An arginine sat in the middle of the binding site on GrdX, a protein from Aerococcaceae, its charged side chain flanked in sequence by a hydrophobic isoleucine and methionine. Variants of an 83-residue minibinder were ranked against this site. All structures and outcomes described here were predicted by a structural model and, though plausible, were not verified by experiment.

Target sequence: MEYLIVSNNAFVKAKYQSLQFVEGDFYQVLIVARDRIHRGWRLVSHPLPASIRMMYSPIRSIILAKEPHSSATLLIEQSIDSYLRTMGQRQPDYRNLADYQTIDFELLQACIADLTTNIE

Starting binder: SPPSPAQIATGKKAVVAFLKAWANPGLTVDVDEVIEAIRPFMSDDEIEIFREAAKVIFSEDEDAEMTENEEKAFFKLVRIMKQ

Co-folded model of the target and the binder:
């Protein structure tokens, strides 16, 4: 599987080559992922975390897989709308930035390991 | 005394399981098992504060907030994960 990571996490940038690094916040990661989905990529990971408390993280990594025949945009568009409704009147938690970077990186590694194990 | 290599491996595995359950609504974790696995890394007081933090973390109340001490205890999981 050809995958691409869309991430604003410097720890992810330091380890992974198949990466589009995003200079910006969580919202900008969602926008960049949406643009890639329009260009023949599909979501492998959910664009949003399950918990509102984790949405306070300014850090996000999204995994896409090459999907040259179609692009399904409903989930990413719904996710962008949901992010704006949830975080539009809230402030991201920059006090714990480094810890959020560590959490994001570790969960990403686990997801990538599962992808490579299940395909091979 | 510092935790043993076996305690470190057990603690890291438990922290990853806890964080996965937080990130994925289809996954669950036994908080009591997590607490026993991280106990070598925390004082008894910190463990009880972490227990309260876990209640906030998994609360459906979107306005529930961790206290400063609960936040500190929660993010100590990151230190265990980095062992």
């Amino acid at each position: 599987m050809e995958y691409l990571i869309v991430s604003n996490n410097a720890f992810v940038k330091a380890k992974y080559q198949s990466l589009q690094f995003v200079e910006g916040d969580f919202y900008q990661v969602l926008i960049v992922a949406r643009d890639r989905i329009h260009r023949g990529w599909r979501l492998v990971s959910h664009p949003l975390p399950a918990s509102i408390r984790m949405m306070y993280s300014p850090i996000r990594s999204i995994i896409l897989a090459k999907e040259p025949h179609s692009s399904a945009t409903l989930l990413i568009e719904q996710s962008i709308d949901s992010y704006l409704r949830t975080m539009g009147q809230r402030q991201p938690d920059y006090r714990n930035l480094a810890d959020y970077q560590t959490i994001d990186f570790e969960l990403l590694q686990a997801c990538i390991a599962d992808l490579t194990t299940n395909i091979e | 005394s510092p935790p043993s290599p076996a305690q470190i491996a057990t603690g890291k595995k438990a922290v990853v399981a806890f964080l996965k359950a937080w990130a994925n609504p289809g996954l669950t974790v036994d908080v009591d098992e997590v607490i026993e696995a991280i106990r070598p890394f925390m004082s008894d007081d910190e463990i009880e504060i972490f227990r309260e933090a876990a209640k906030v973390i998994f609360s459906e109340d979107e306005d529930a907030e961790m206290t400063e001490n609960e936040e500190k205890a929660f993010f100590k999981l990151v230190r265990i994960m980095k062992q």

That arginine, target R53, formed a salt bridge with binder E71. Further along the binder's fourth helix, F75, V78, R79, M81 and K82 met the target between N96 and E106, while L19 and W22 reached it from the first helix. Each trial modified the best design so far, called the incumbent.

Consider E71H. Relative to the starting design, predicted affinity was lowered. The glutamate had paired with target R53, despite lying near the like-charged D93. Histidine instead hydrogen-bonded to target N96, and binder F75 lost its contact with that residue. The new bond apparently did not repay the lost salt bridge.

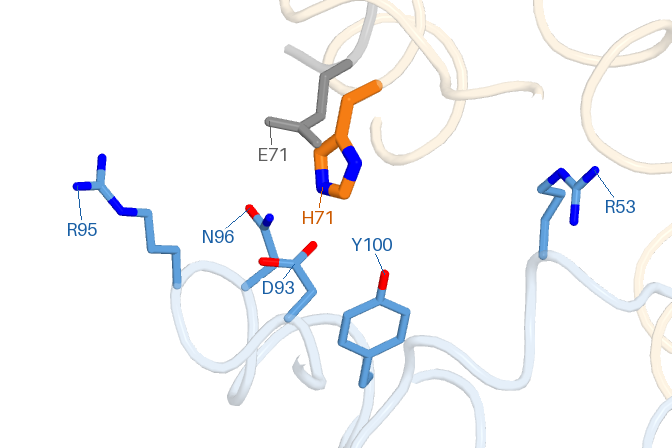
E71H, with the old side chain in gray, the new one in orange, and target R53, D93, R95, N96 and Y100 in blue. These views use one predicted model apiece and draw its polar contacts as dashes; a bond that most other predictions lack is treated as absent in the text.

Two replacements were made in the fourth helix: F75I+V78I. The outcome was a steep decline in predicted binding. F75 had rested against target N96, D99, Y100 and I103, and V78 against D99, T102 and I103. The variant could not be placed reliably on the target, so its contacts were unknown, and neither replacement could be blamed alone.

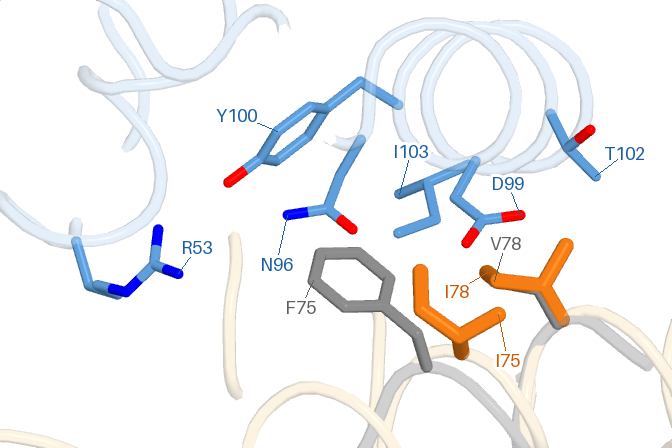
F75I+V78I laid onto the earlier design's pose, near target N96, D99, Y100, T102 and I103.

In comparison to the incumbent, the binder carrying E71Y+F75I showed a loss of computed affinity. The pair removed both the charge that engaged target R53 and the ring that lay against Y100. Again, no dependable binding arrangement emerged.

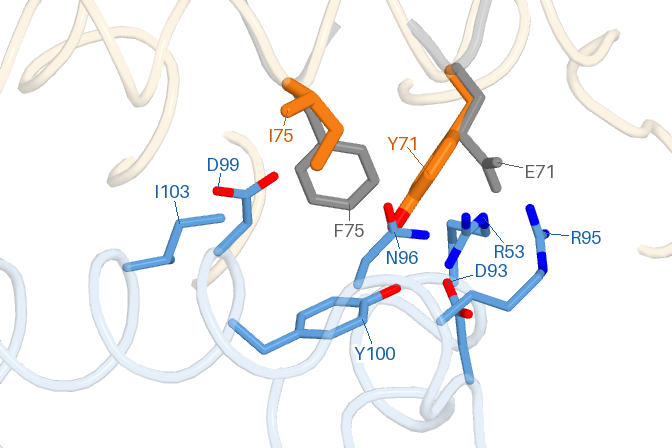
E71Y+F75I superimposed on the earlier design's pose, with target R53, D93, N96 and Y100.

The F75M variant looked like a far worse binder than the incumbent in the model. This single replacement left the binder's position uncertain. Methionine is hydrophobic but flexible, so the target patch around Y100 probably needed the flat, rigid shape of phenylalanine as well as its nonpolar character.

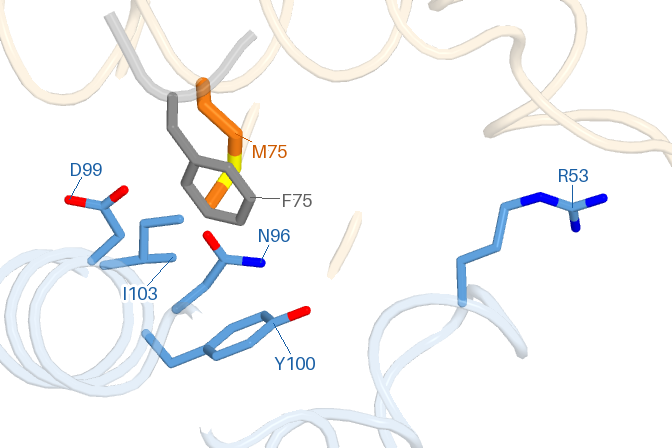
F75M beside target N96, D99, Y100 and I103.

Consider E71I. Expected affinity fell below that of the incumbent. Isoleucine gave up the salt bridge to target R53 and found no lasting partner. Binder E65 and E68 gained bridges to target R90 and R95, respectively, but charge pairs elsewhere seemed an inadequate substitute.

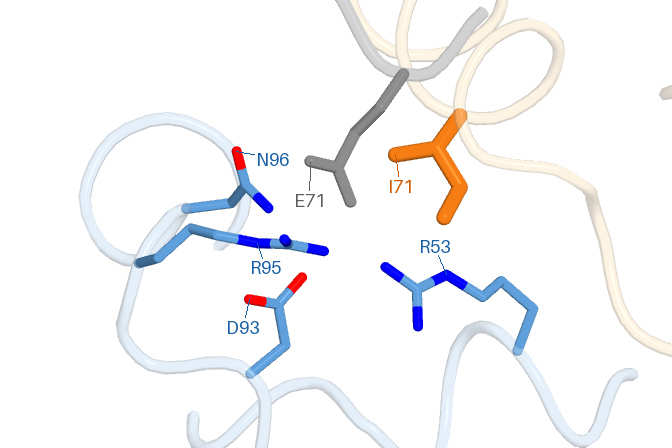
E71I with target R53, D93, R95 and N96.

The first helix received K20Q+W22A. The outcome was a large improvement in predicted binding, and this variant became the incumbent. Position 20 only grazed target L107 and A110, before and after. Tryptophan had leaned on target S51 and M54, whereas A22 formed backbone-to-backbone hydrogen bonds with A50 and S51. Binder I57 also settled against target R53. Removing bulk plausibly let the two main chains meet, although the replacements were not tested separately.

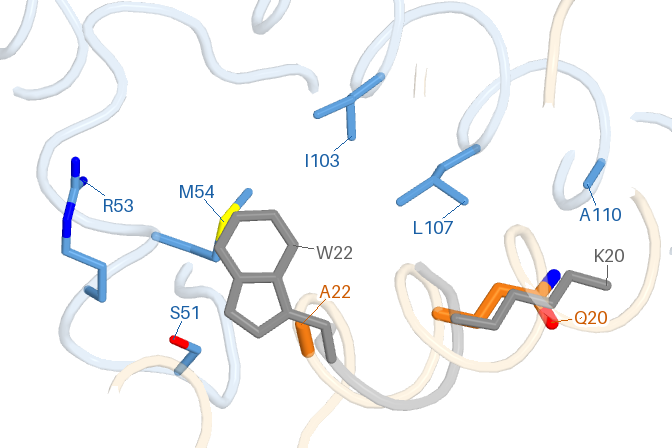
K20Q+W22A with target S51, M54, L107 and A110.

Compared with the new incumbent, the binder carrying I57L showed essentially no change in predicted affinity and was not kept. At this third-helix position, leucine preserved the backbone hydrogen bond to target S51 and extended its packing from R53 to S51 and M54. Binder M66 and F74, however, lost contact with target R53 and M54, respectively, so gains and losses may have cancelled.

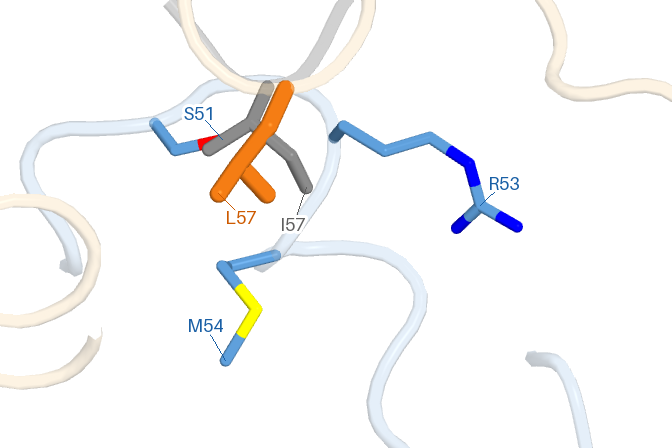
I57L next to target S51, R53 and M54.

The A22H+E62I variant was modelled as a worse binder than the incumbent. Histidine lost the backbone bonds to target A50 and S51, consistent with limited room at position 22. In a binder loop, I62 gave up a salt bridge with target R85 and nestled against I52, Y56, T86 and R90. Either replacement could have caused the decline.

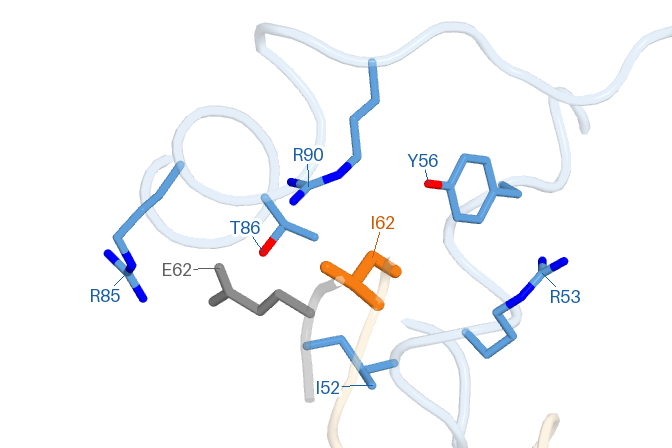
E62I among target I52, Y56, R85, T86 and R90.

Consider V16L+I49N. Predicted affinity was raised, and both replacements were carried forward. Their own contacts did not explain why: position 16 in the first helix still only brushed target L107, and position 49 in the third still had no consistent partner. Elsewhere, binder A23 gained a backbone bond to target A50, Q20 met L107, and I57 met M54, while some other contacts lapsed. A small shift in the binder's seating may have been responsible.

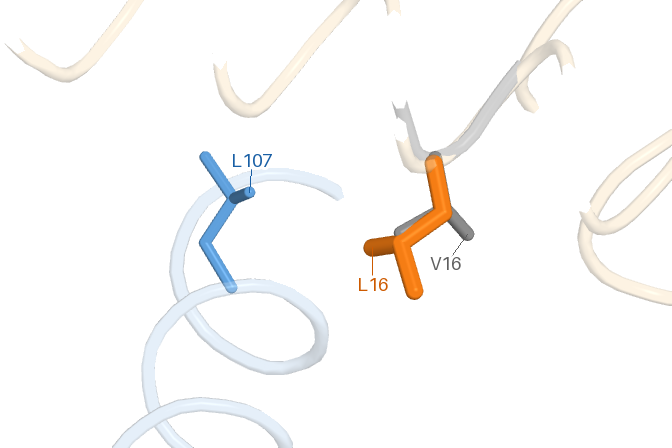
V16L near target L107.

The binder was next given A23Q+F75R. The outcome was a decline in computed binding. Q23 exchanged the backbone bond to target A50 for a hydrogen bond to R60 and packing against M54 and L107. R75 formed a salt bridge with target D99 but left Y100 and I103, and binder R79 lost its own bridge to D99. The new charge pair thus appeared merely to displace an existing one.

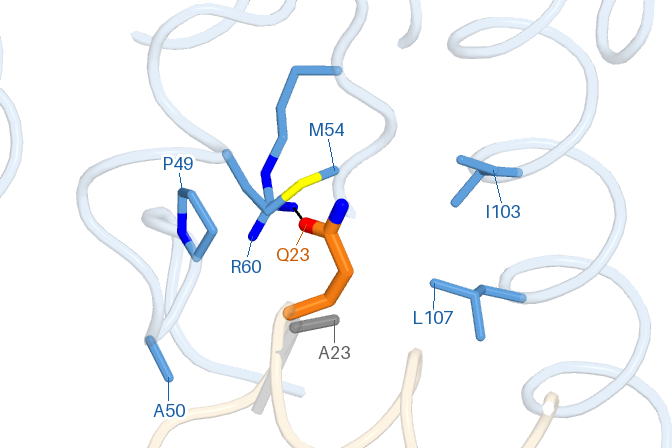
A23Q with target A50, M54, R60 and L107.

In comparison to the incumbent, the binder carrying F75Y showed a large loss of predicted affinity. Tyrosine adds only a hydroxyl, and it hydrogen-bonded to target Y100, but the ring no longer packed against Y100 or I103. A polar group must shed water and find room at an interface, and those costs may have outweighed the bond.

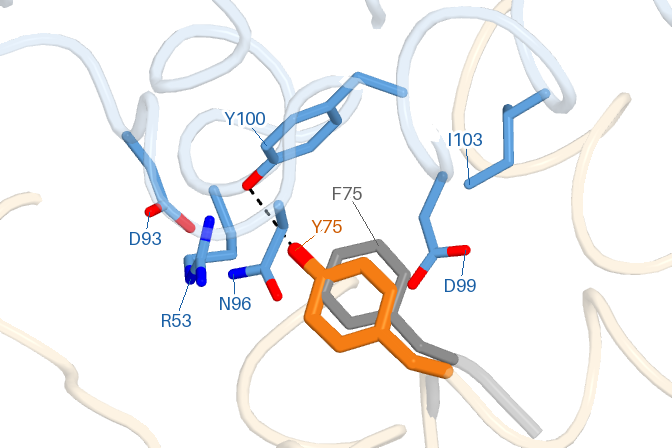
F75Y alongside target N96, D99, Y100 and I103.

In the model, L19F+R79E looked like neither a better nor a worse binder, so the incumbent stayed. F19 covered target I103 and L107 as leucine had, while E79 lost the salt bridge to target D99. That bridge was perhaps dispensable, unless the larger residue at 19 masked its loss.

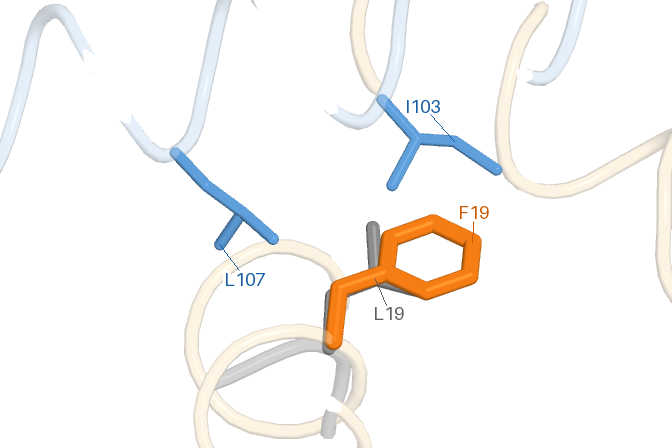
L19F with target I103 and L107.

Consider I57T. Relative to the incumbent, modelled affinity was lowered. Isoleucine had lain against target R53 and M54 while its backbone bonded to S51. The smaller, more polar threonine only skimmed this segment, and binder A23 lost its bond to target A50. Since leucine had been tolerated, position 57 seemed to need hydrophobic bulk.

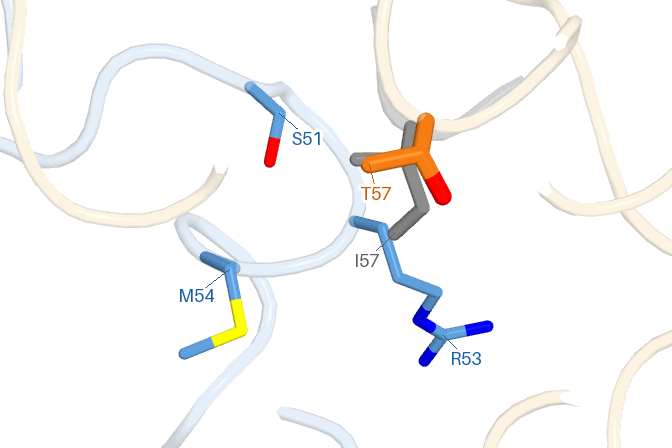
I57T beside target S51, R53 and M54.

The fourth helix was changed by E71D+F75Y. The outcome was a sharp decline in expected binding. In the incumbent, E71 bridged both target R53 and R95, but the shorter aspartate reached only R53. Y75 hydrogen-bonded to target Y100 and this time packed against it, yet again missed I103. F75Y had been very costly alone, so the aspartate's share was unclear.

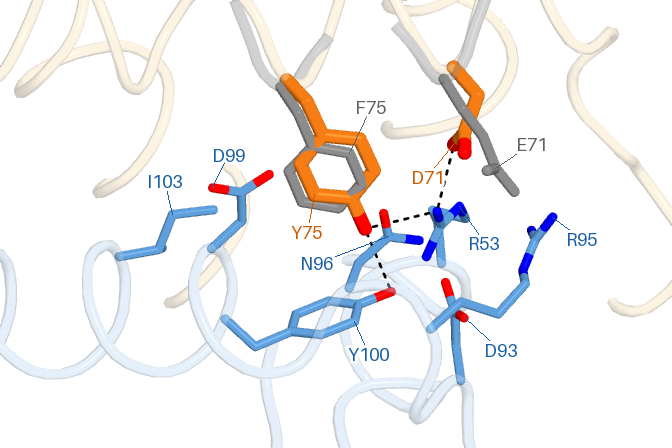
E71D+F75Y with target R53, R95, Y100 and I103.

Against the incumbent, the binder carrying L77A showed a gain in predicted affinity and took its place. Neither side chain at this fourth-helix position held any stable contact with the target. Binder A23 gained packing against target L107 and E62 regained a backbone bond to R90, while F75 lost I103 and V78 lost D99. The benefit was presumably indirect, perhaps through how the binder's helices fitted together. It also suggested that losing I103 was not the whole explanation for tyrosine's poor showing at 75.

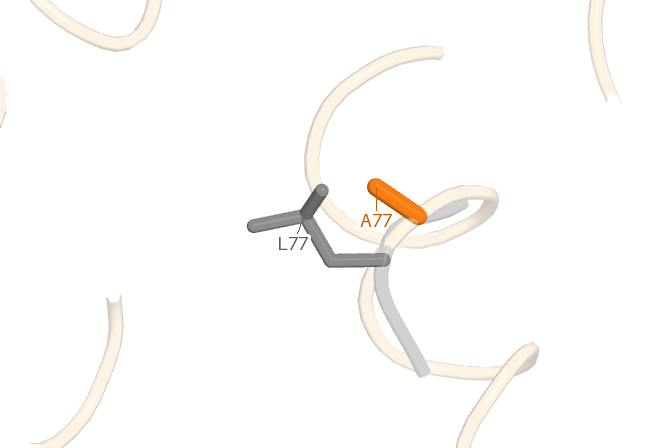
L77A, with no target residue close enough to be drawn.

The I57N+M81S variant was predicted to be a far worse binder than the incumbent. Asparagine made a hydrogen bond to target S51 but lost isoleucine's packing against R53 and M54. In the fourth helix, serine scarcely reached target E106, where methionine had rested. Both replacements removed nonpolar surface, and both may have contributed.

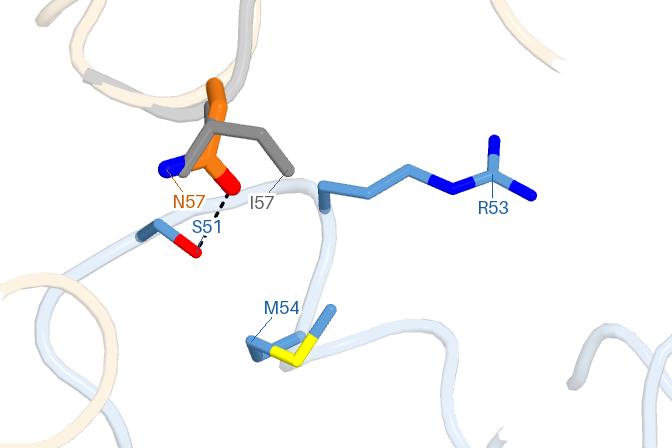
I57N near target S51, R53 and M54.

Consider A23W+E71F. Computed affinity was lowered relative to the incumbent. Tryptophan kept the backbone bond to target A50 and spread over P49, M54, I103 and L107. Phenylalanine made only glancing contacts, forfeiting the bridges to target R53 and R95 and a hydrogen bond to N96. The result matched earlier losses at position 71, though a cost from tryptophan could not be excluded.

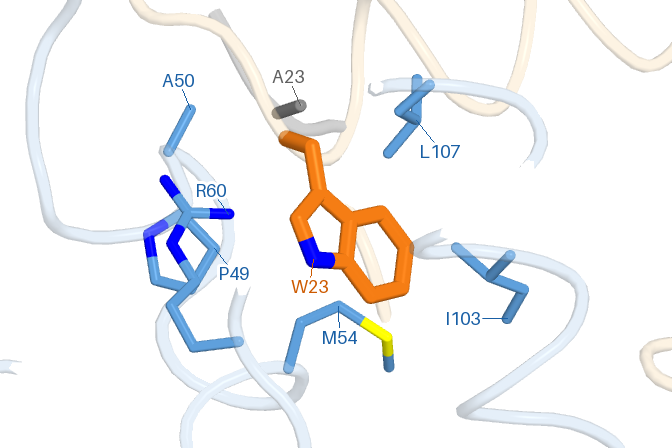
A23W among target P49, A50, M54, I103 and L107.

The best design overall carried V16L+K20Q+W22A+I49N+L77A. Its interface was modelled with confidence, and its predicted binding was far better than that of the start.

Final binder: SPPSPAQIATGKKAVLAFLQAAANPGLTVDVDEVIEAIRPFMSDDEIENFREAAKVIFSEDEDAEMTENEEKAFFKAVRIMKQ

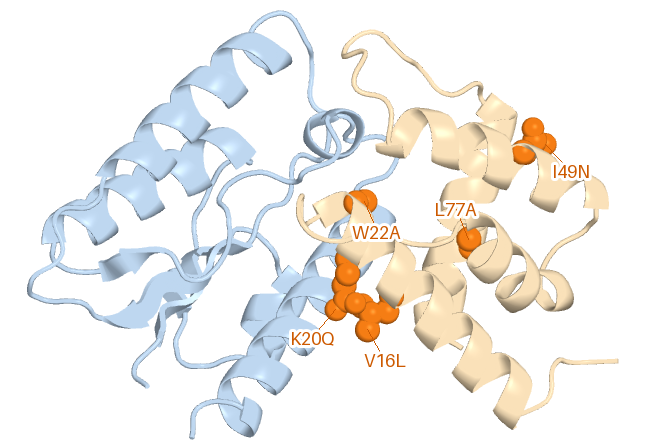
The whole final complex, with the target in pale blue, the binder in pale orange and side chains that differ from the start as orange spheres.

The predictions favored a binder with phenylalanine at 75 against target N96, D99 and Y100, glutamate at 71 paired with target R53 and R95, and isoleucine or leucine at 57 over target R53 and M54. They also favored alanines at 22 and 23, whose backbones bonded to the target's A50 and S51 loop, although that evidence came from combined replacements. Around this core, binder L19 covered target I103 and L107, and E62 paired with target R85 and R90. Away from the interface, alanine was preferred to leucine at binder position 77.

The predictions argued against replacing the binder's F75, even with tyrosine or methionine, against removing the charge at 71, and against small polar residues at 57. Variants with larger side chains at 22 or 23 also ranked lower, even when they added contacts.